Researcher: The target is an archaeal RNA-binding protein, or possibly one domain of it: MLRQAKDKSTPVTIRIGKEGITDSVVSELSDQLSKRDIVKAKANRGLLNGSTERTQAFESLADATGSRLVHTRGNTAVFWSGRS

The starting binder is a nanobody, numbered sequentially along its chain: EVQLVESGGGLVQPGGSLRLSCAASGVTVNDYTVGWFRQAPGKGREFVATHPRRGGKDRTNYADSVKGRFTISRDNAGNSVYLQMNSLRAEDTAVYYCLFVKFPTSGGYPFYKYWGQGTQVTVSS

Predicted complex (target, then binder):
Amino acid sequence: MLRQAKDKSTPVTIRIGKEGITDSVVSELSDQLSKRDIVKAKANRGLLNGSTERTQAFESLADATGSRLVHTRGNTAVFWSGRS
Amino acid sequence: EVQLVESGGGLVQPGGSLRLSCAASGVTVNDYTVGWFRQAPGKGREFVATHPRRGGKDRTNYADSVKGRFTISRDNAGNSVYLQMNSLRAEDTAVYYCLFVKFPTSGGYPFYKYWGQGTQVTVSS
């Protein structure tokens, strides 16, 4: 069963800055997901233009880290480790 | 034109081994994060393994169900990705897909994500 995290209490612990989704971002997300089930990331405004492009980028980040994209709002995404 | 062609699937008994290959053309494997996913009948696509773009050691990730049994690797010279599958079990039966992902840089550049066509692995007595 996939548990949908509410984004109101989960702090952003990964920020995707002006250089975009780098190897460091992928590695940091992977590392955080190894330690906890839910991680919230936020991209700088203007980095990922359009809702379709943002969703595709976040889905690809989930694929690259072996995690599931469980929530998006604007430039914010919530990732689940896939563990129960 | 980008093509990812998986091979190496087949029928194998429990406890056996298979090595899957994903040969790429139209892209350079070195530029991509690569991975393997699988899909069993009636189930969603499931993560198996990923290998980072630059071969990062502690960033090679495996699903818990395959750790210690499966090994992802890449061959930049041969432009290919591999999945060595040992100690196979019935629950490993699925179509296996390779994945190539290259993330956008700043400024909203397009990103590239490609899936292979899949190769069937069947583990049965």

Modeller: Every structure and binding change here is predicted by computation, not measured.

Researcher: The first mutant is P52L in the binder's CDR2, where the proline has no steady target contact. Is it predicted to improve on the starting design?

Modeller: Yes, an improvement. The leucine packs against the target's V26 and S27, and the binder's P104 gains a backbone hydrogen bond to target I21. A longer nonpolar side chain probably reaches helix surface that proline leaves uncovered. This mutant becomes the running best.

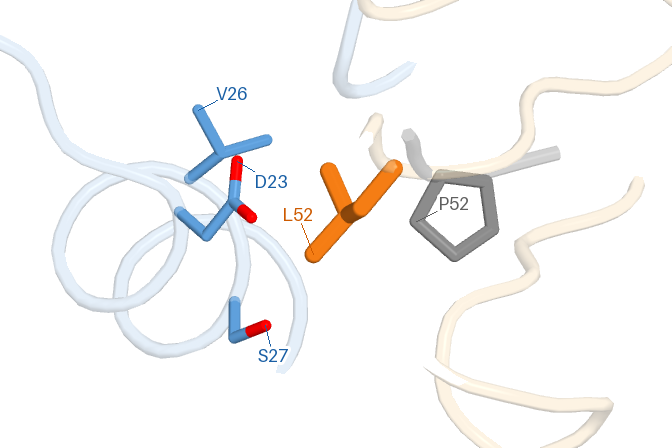
Close-up of P52L with target D23, V26 and S27, showing the old side chain in gray, the new one in orange and target residues in blue. These views use one predicted model apiece and draw its polar contacts as dashes; the text follows the consensus of the predictions, so the two can differ.

Researcher: Next come T105H and K113V in CDR3. T105 brushes target E19 and G20, while K113 hydrogen-bonds to target S60 and forms a salt bridge with D63. Could these edits cost the binder some grip?

Modeller: Yes, the predicted grip loosens sharply. The histidine only grazes target E19 and T22, and valine can make neither of lysine's polar bonds. Losing those is a plausible cause, though the histidine may contribute.

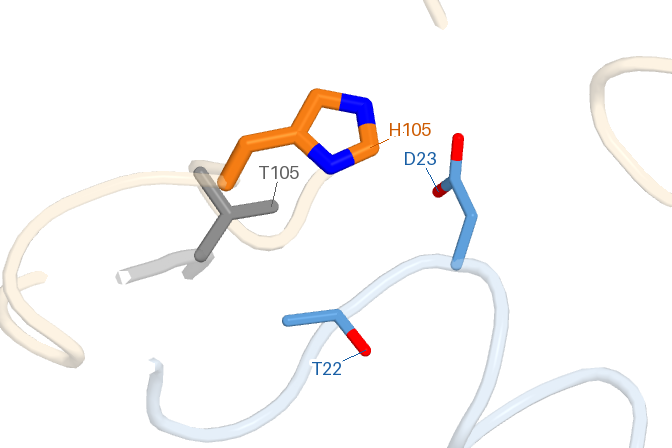
Close-up of T105H with target T22 and D23.

Researcher: What about L52K, replacing the leucine that rests on target V26 and S27? Should I prioritize it?

Modeller: No, predicted binding falls a long way. Lysine keeps only the V26 contact, and the binder's T50 loses its packing and hydrogen bond with target A64. A charged group is probably unwelcome beside this nonpolar patch.

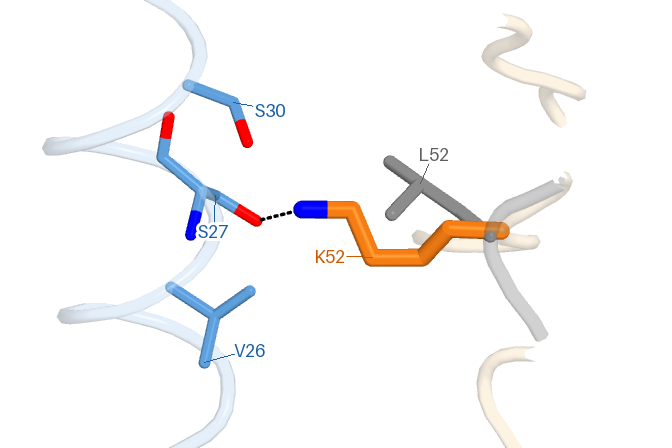
Close-up of L52K with target V26, S27 and S30.

Researcher: In the running best, L99 in CDR3 only lightly touches target D63. Is L99A predicted to strengthen or weaken binding?

Modeller: To weaken it greatly. Alanine makes no steady contact, and the binder adopts a different pose. So light a contact hardly explains the loss; leucine's bulk may instead support the binder's own binding face.

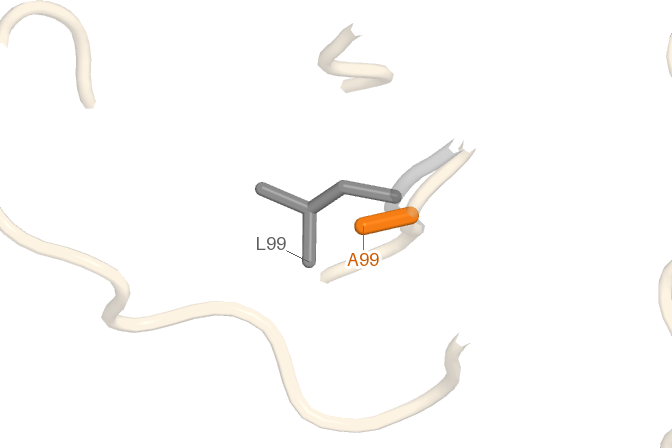
Close-up of L99A, with no target residue near enough to be drawn.

Researcher: Now L99D with F103Y, both in CDR3. L99 grazes target D63, and F103 lies against target I21, V26, S60, L61 and A64. Is this a predicted improvement on the running best?

Modeller: No, a large step backward, with no reliable placement of the binder to read contacts from. Aspartate could repel D63, and tyrosine's hydroxyl could sit badly in a mostly nonpolar pocket, but this mutant cannot separate the two.

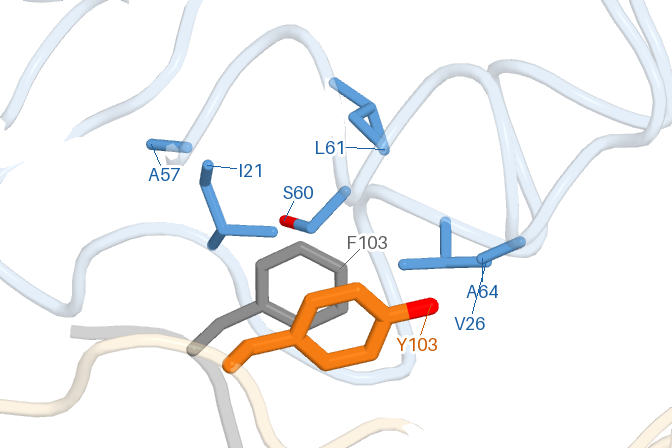
Close-up of F103Y with target I21, V26, A57, S60, L61 and A64.

Researcher: Take V101F and F111I in CDR3. V101 skims target S60, while F111 covers target Q56, A57 and S60. Could the grip suffer?

Modeller: Yes, it is predicted to loosen. F101 reaches target D63 and A64, but I111 holds only A57, and the hydrogen bonds from binder P104 and K113 disappear. The added ring may nudge the loop out of place, though either edit could be responsible.

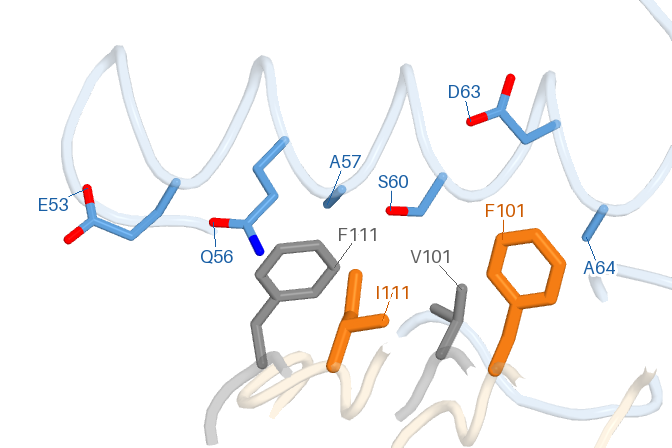
Close-up of V101F and F111I with target E53, Q56, A57, S60, D63 and A64.

Researcher: In CDR2, L52 contacts target V26 and S27, and R59 hydrogen-bonds to that same serine. Should I prioritize L52M with R59F?

Modeller: No, predicted binding falls. Methionine keeps leucine's contacts, but F59 finds no steady partner. The pose shifts, and binder T50 lets go of target A64. Losing arginine's hydrogen bond may matter, although methionine isn't cleared.

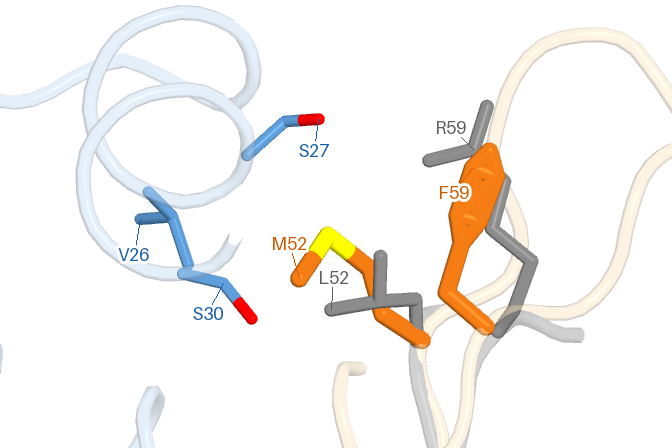
Close-up of L52M and R59F with target V26, S27 and S30.

Researcher: T50 in CDR2 sits against target A64 and hydrogen-bonds to its backbone, while V101 is just in reach of target S60. Would T50M with V101H strengthen or weaken binding?

Modeller: It is predicted to weaken it severely, and no trustworthy pose emerges. Methionine lacks threonine's hydroxyl, and both replacements are larger, so a lost bond or crowding could be the cause.

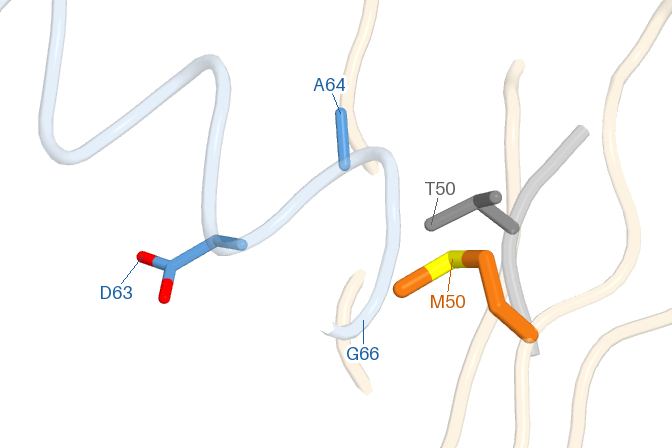
Close-up of T50M with target D63, A64 and G66.

Researcher: Consider V101Y and F111Y, replacing the valine that brushes target S60 and the ring lying on target Q56, A57 and S60. Does that improve on the running best?

Modeller: No, the prediction is far worse. Y101 contacts target A64 and binder R45 gains a salt bridge with target D63, but Y111 has no steady contact. Binder P104 and K113 again lose their hydrogen bonds, which suggests that CDR3 accommodates this pair poorly.

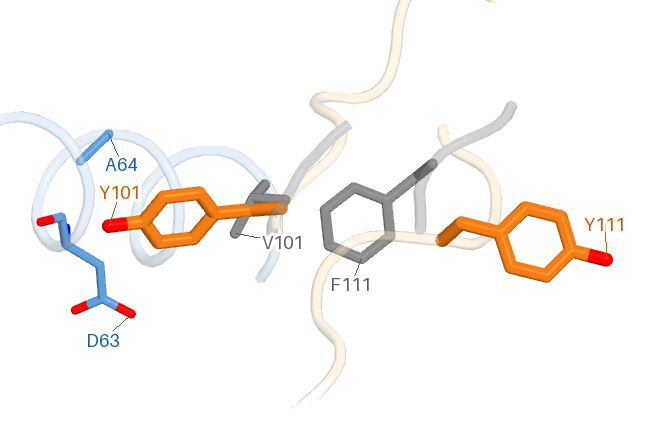
Close-up of V101Y and F111Y with target D63 and A64.

Researcher: Another mutant pairs F103Y with F111L. F103 occupies the pocket around target I21 and L61, and F111 covers target Q56, A57 and S60. Could this cost some grip?

Modeller: Yes, a great deal in the prediction. Leucine preserves the contacts at 111, whereas tyrosine retains only target I21 and V26, and binder P104 and K113 lose their hydrogen bonds. That points toward the hydroxyl, which is costly to bury without a partner, but doesn't isolate it.

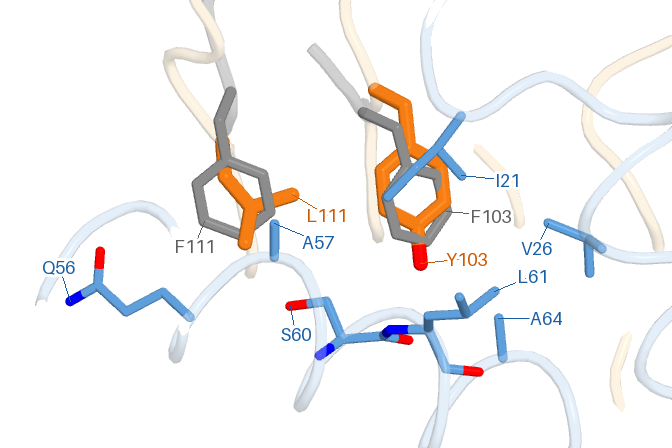
Close-up of F103Y and F111L with target I21, V26, Q56, A57, S60, L61 and A64.

Researcher: R54 in CDR2 makes only glancing contact with target D23. Should I prioritize R54S?

Modeller: There is no particular reason to, as predicted binding is about unchanged. Serine has no steady contact, so the arginine probably adds little despite the nearby negative charge. The running best still carries only P52L.

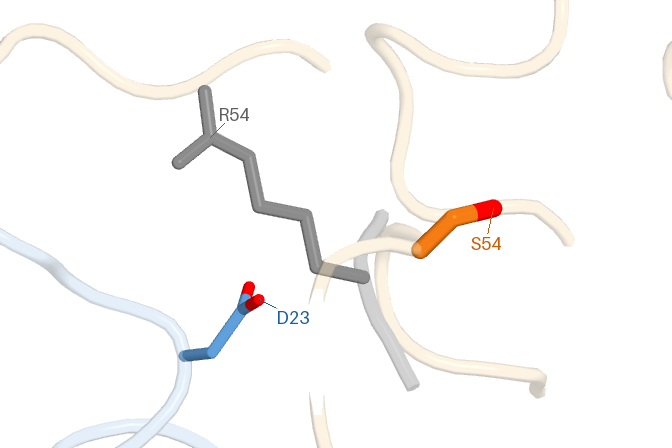
Close-up of R54S with target D23.

Researcher: Next are T33Y in CDR1 and F111V. T33 grazes target D23 and A64, and F111 rests on target Q56, A57 and S60. Stronger or weaker?

Modeller: Predicted to be stronger. Tyrosine hydrogen-bonds to target D23 and packs on V26 and A64, while binder L52 gives up V26. Valine keeps target A57 and S60. Tyrosine plausibly helps by offering both a ring for nonpolar surface and a hydroxyl for the aspartate, though credit belongs to the pair. Both edits join the running best.

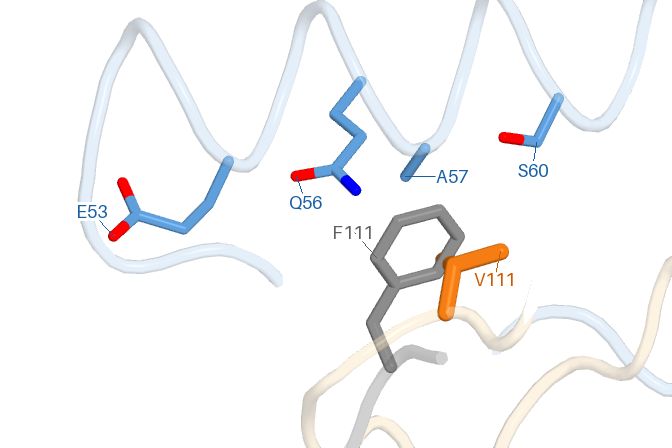
Close-up of F111V with target E53, Q56, A57 and S60.

Researcher: G55 in CDR2 has no steady target contact. Is G55P predicted to be an improvement?

Modeller: No, roughly equal. Proline just brushes target D23. Binder N61 gains a hydrogen bond to target S30 while binder R59 loses one to the backbone of target S27, changes that may offset each other. The glycine stays.

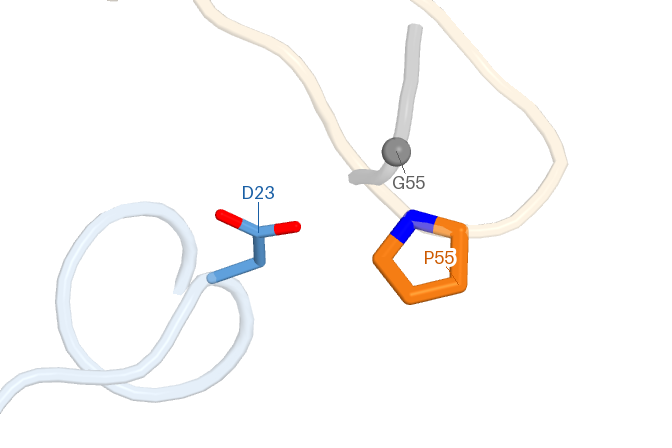
Close-up of G55P with target D23.

Researcher: What of G56D in CDR2 with Y109L in CDR3? G56 has no steady contact, while Y109 hydrogen-bonds to the backbone of target L47 and leans on L48. Could the grip loosen?

Modeller: No, it is predicted to tighten. Leucine packs against target L48 and E53, and the aspartate makes no steady contact. An aliphatic side chain may suit this leucine-bearing target loop, but an indirect effect of the aspartate remains possible. Both edits are carried forward.

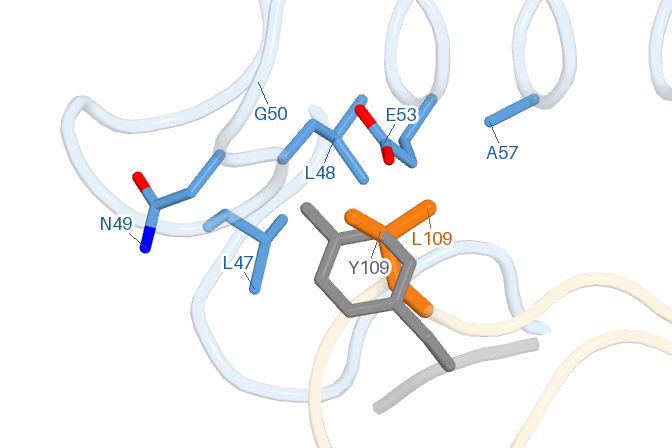
Close-up of Y109L with target L47, L48, N49, G50, E53 and A57.

Researcher: In this running best, neither P104 nor P110 in CDR3 steadily touches the target. Should I prioritize P104V with P110T?

Modeller: Yes, predicted binding rises. Neither new residue makes steady contact, but binder T105 now packs on target E19 and G20 and hydrogen-bonds to E19's backbone. Meanwhile binder F103 loses target V26 and A64, and binder L109 loses target E53. Removing two prolines may let the loop settle differently. This becomes the running best.

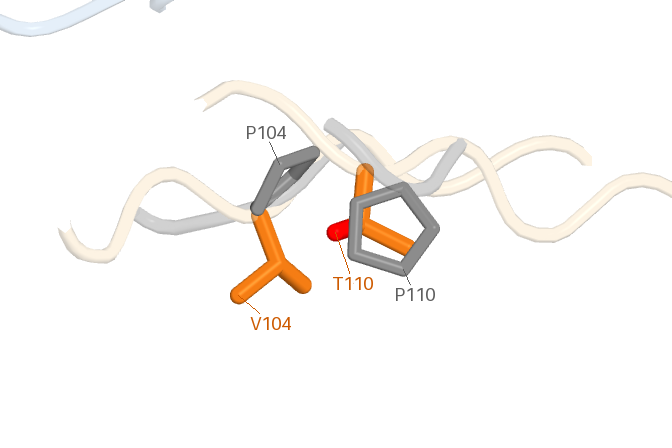
Close-up of P104V and P110T, with no target residue near enough to be drawn.

Researcher: F103 now sits against target I21, S60 and L61. Is F103L predicted to strengthen or weaken binding?

Modeller: To weaken it greatly. Leucine keeps only I21, binder L109 loses its hold on target L47, and binder N61 loses a hydrogen bond to target T65. As a lone edit, this suggests that being nonpolar isn't enough: the pocket seems to need phenylalanine's size and flat shape.

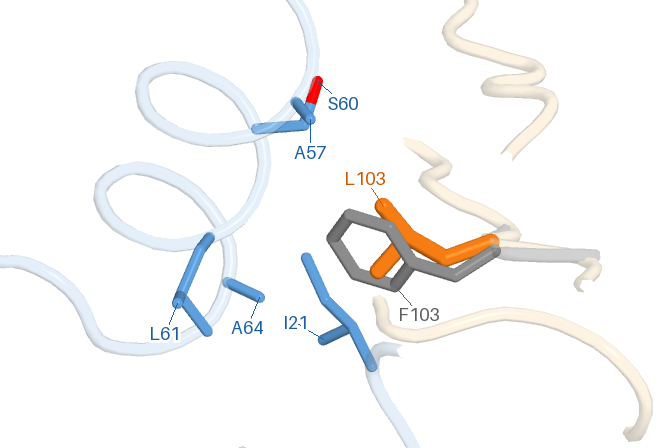
Close-up of F103L with target I21, A57, S60, L61 and A64.

Researcher: In CDR3, L99 now packs against target D63, and G108 skims target L47. Does L99F with G108A improve on the running best?

Modeller: No, they are predicted to be roughly equal. Phenylalanine keeps the D63 contact, and alanine only brushes target G46, L47 and N49. That fits position 99 needing nonpolar bulk more than one exact shape. Neither edit is kept.

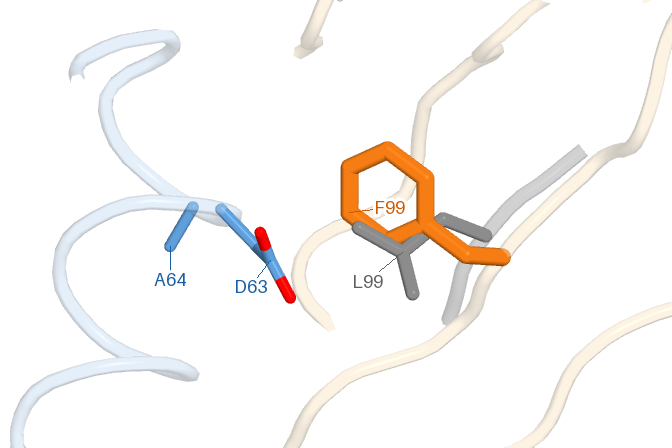
Close-up of L99F with target D63 and A64.

Researcher: Take L109N and V111P. L109 contacts target I21, L47 and L48, with a backbone hydrogen bond to L47, while V111 rests on target A57. Could they cost some grip?

Modeller: Yes, the predicted grip loosens. Asparagine hydrogen-bonds to L47's backbone but packs only on L48, and proline contacts target A57 and S60. Binder T105 and K113 both lose hydrogen bonds. Reduced nonpolar contact or a proline-constrained loop could explain it.

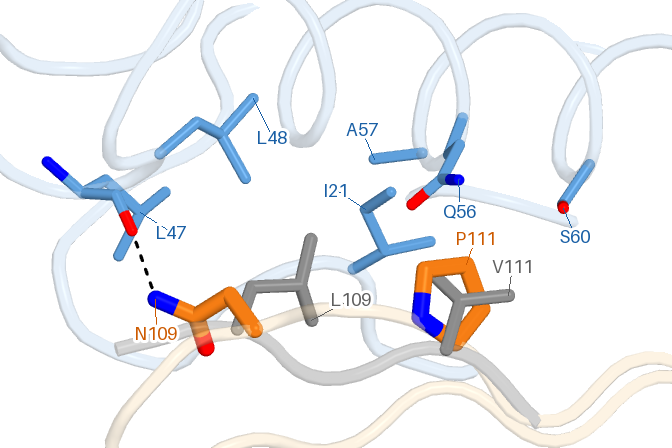
Close-up of L109N and V111P with target I21, L47, L48, Q56, A57 and S60.

Researcher: Which design comes out best overall?

Modeller: The one carrying T33Y, P52L, G56D, P104V, Y109L, P110T and F111V. It is predicted to bind far better than the start, with a confidently modelled interface: EVQLVESGGGLVQPGGSLRLSCAASGVTVNDYYVGWFRQAPGKGREFVATHLRRGDKDRTNYADSVKGRFTISRDNAGNSVYLQMNSLRAEDTAVYYCLFVKFVTSGGLTVYKYWGQGTQVTVSS

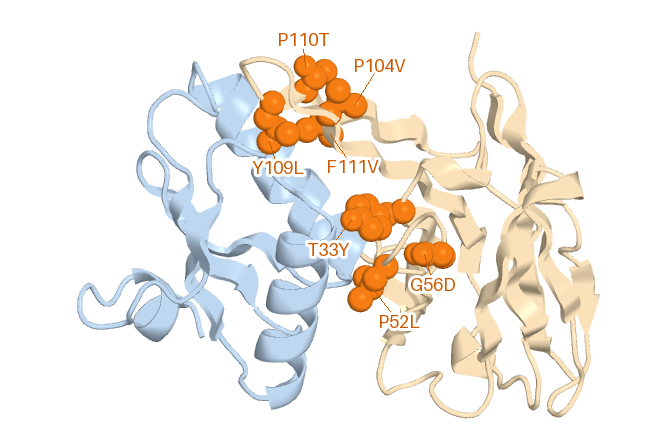
The whole final complex, with the target pale blue, the binder pale orange and side chains that differ from the start as orange spheres.

Researcher: What does this target want from a binder?

Modeller: The predictions favor nonpolar packing bordered by polar bonds. The clearest preference is phenylalanine at binder position 103, against target I21 and L61. They also favor leucine at 52, which ends up against target T65, and nonpolar bulk at 99. In combination with other edits, they favor tyrosine at 33 for target D23, V26 and A64, leucine at 109 for target I21, L47 and L48, valine at 111 for target A57, and replacing the prolines at 104 and 110.

The modelled polar anchors are the binder's T50, N61 and T105, bonding to the target backbone at A64, T65 and E19 respectively, and its R59 and K113, forming salt bridges with target D31 and D63. The binder's framework F37 and F47 add packing on target D63 and G66.

The predictions argue against lysine at 52, alanine at 99 and leucine at 103. Tyrosine at 103, rings at 101 and replacing T50, R59 or K113 also look unfavorable, though that evidence comes only from paired edits.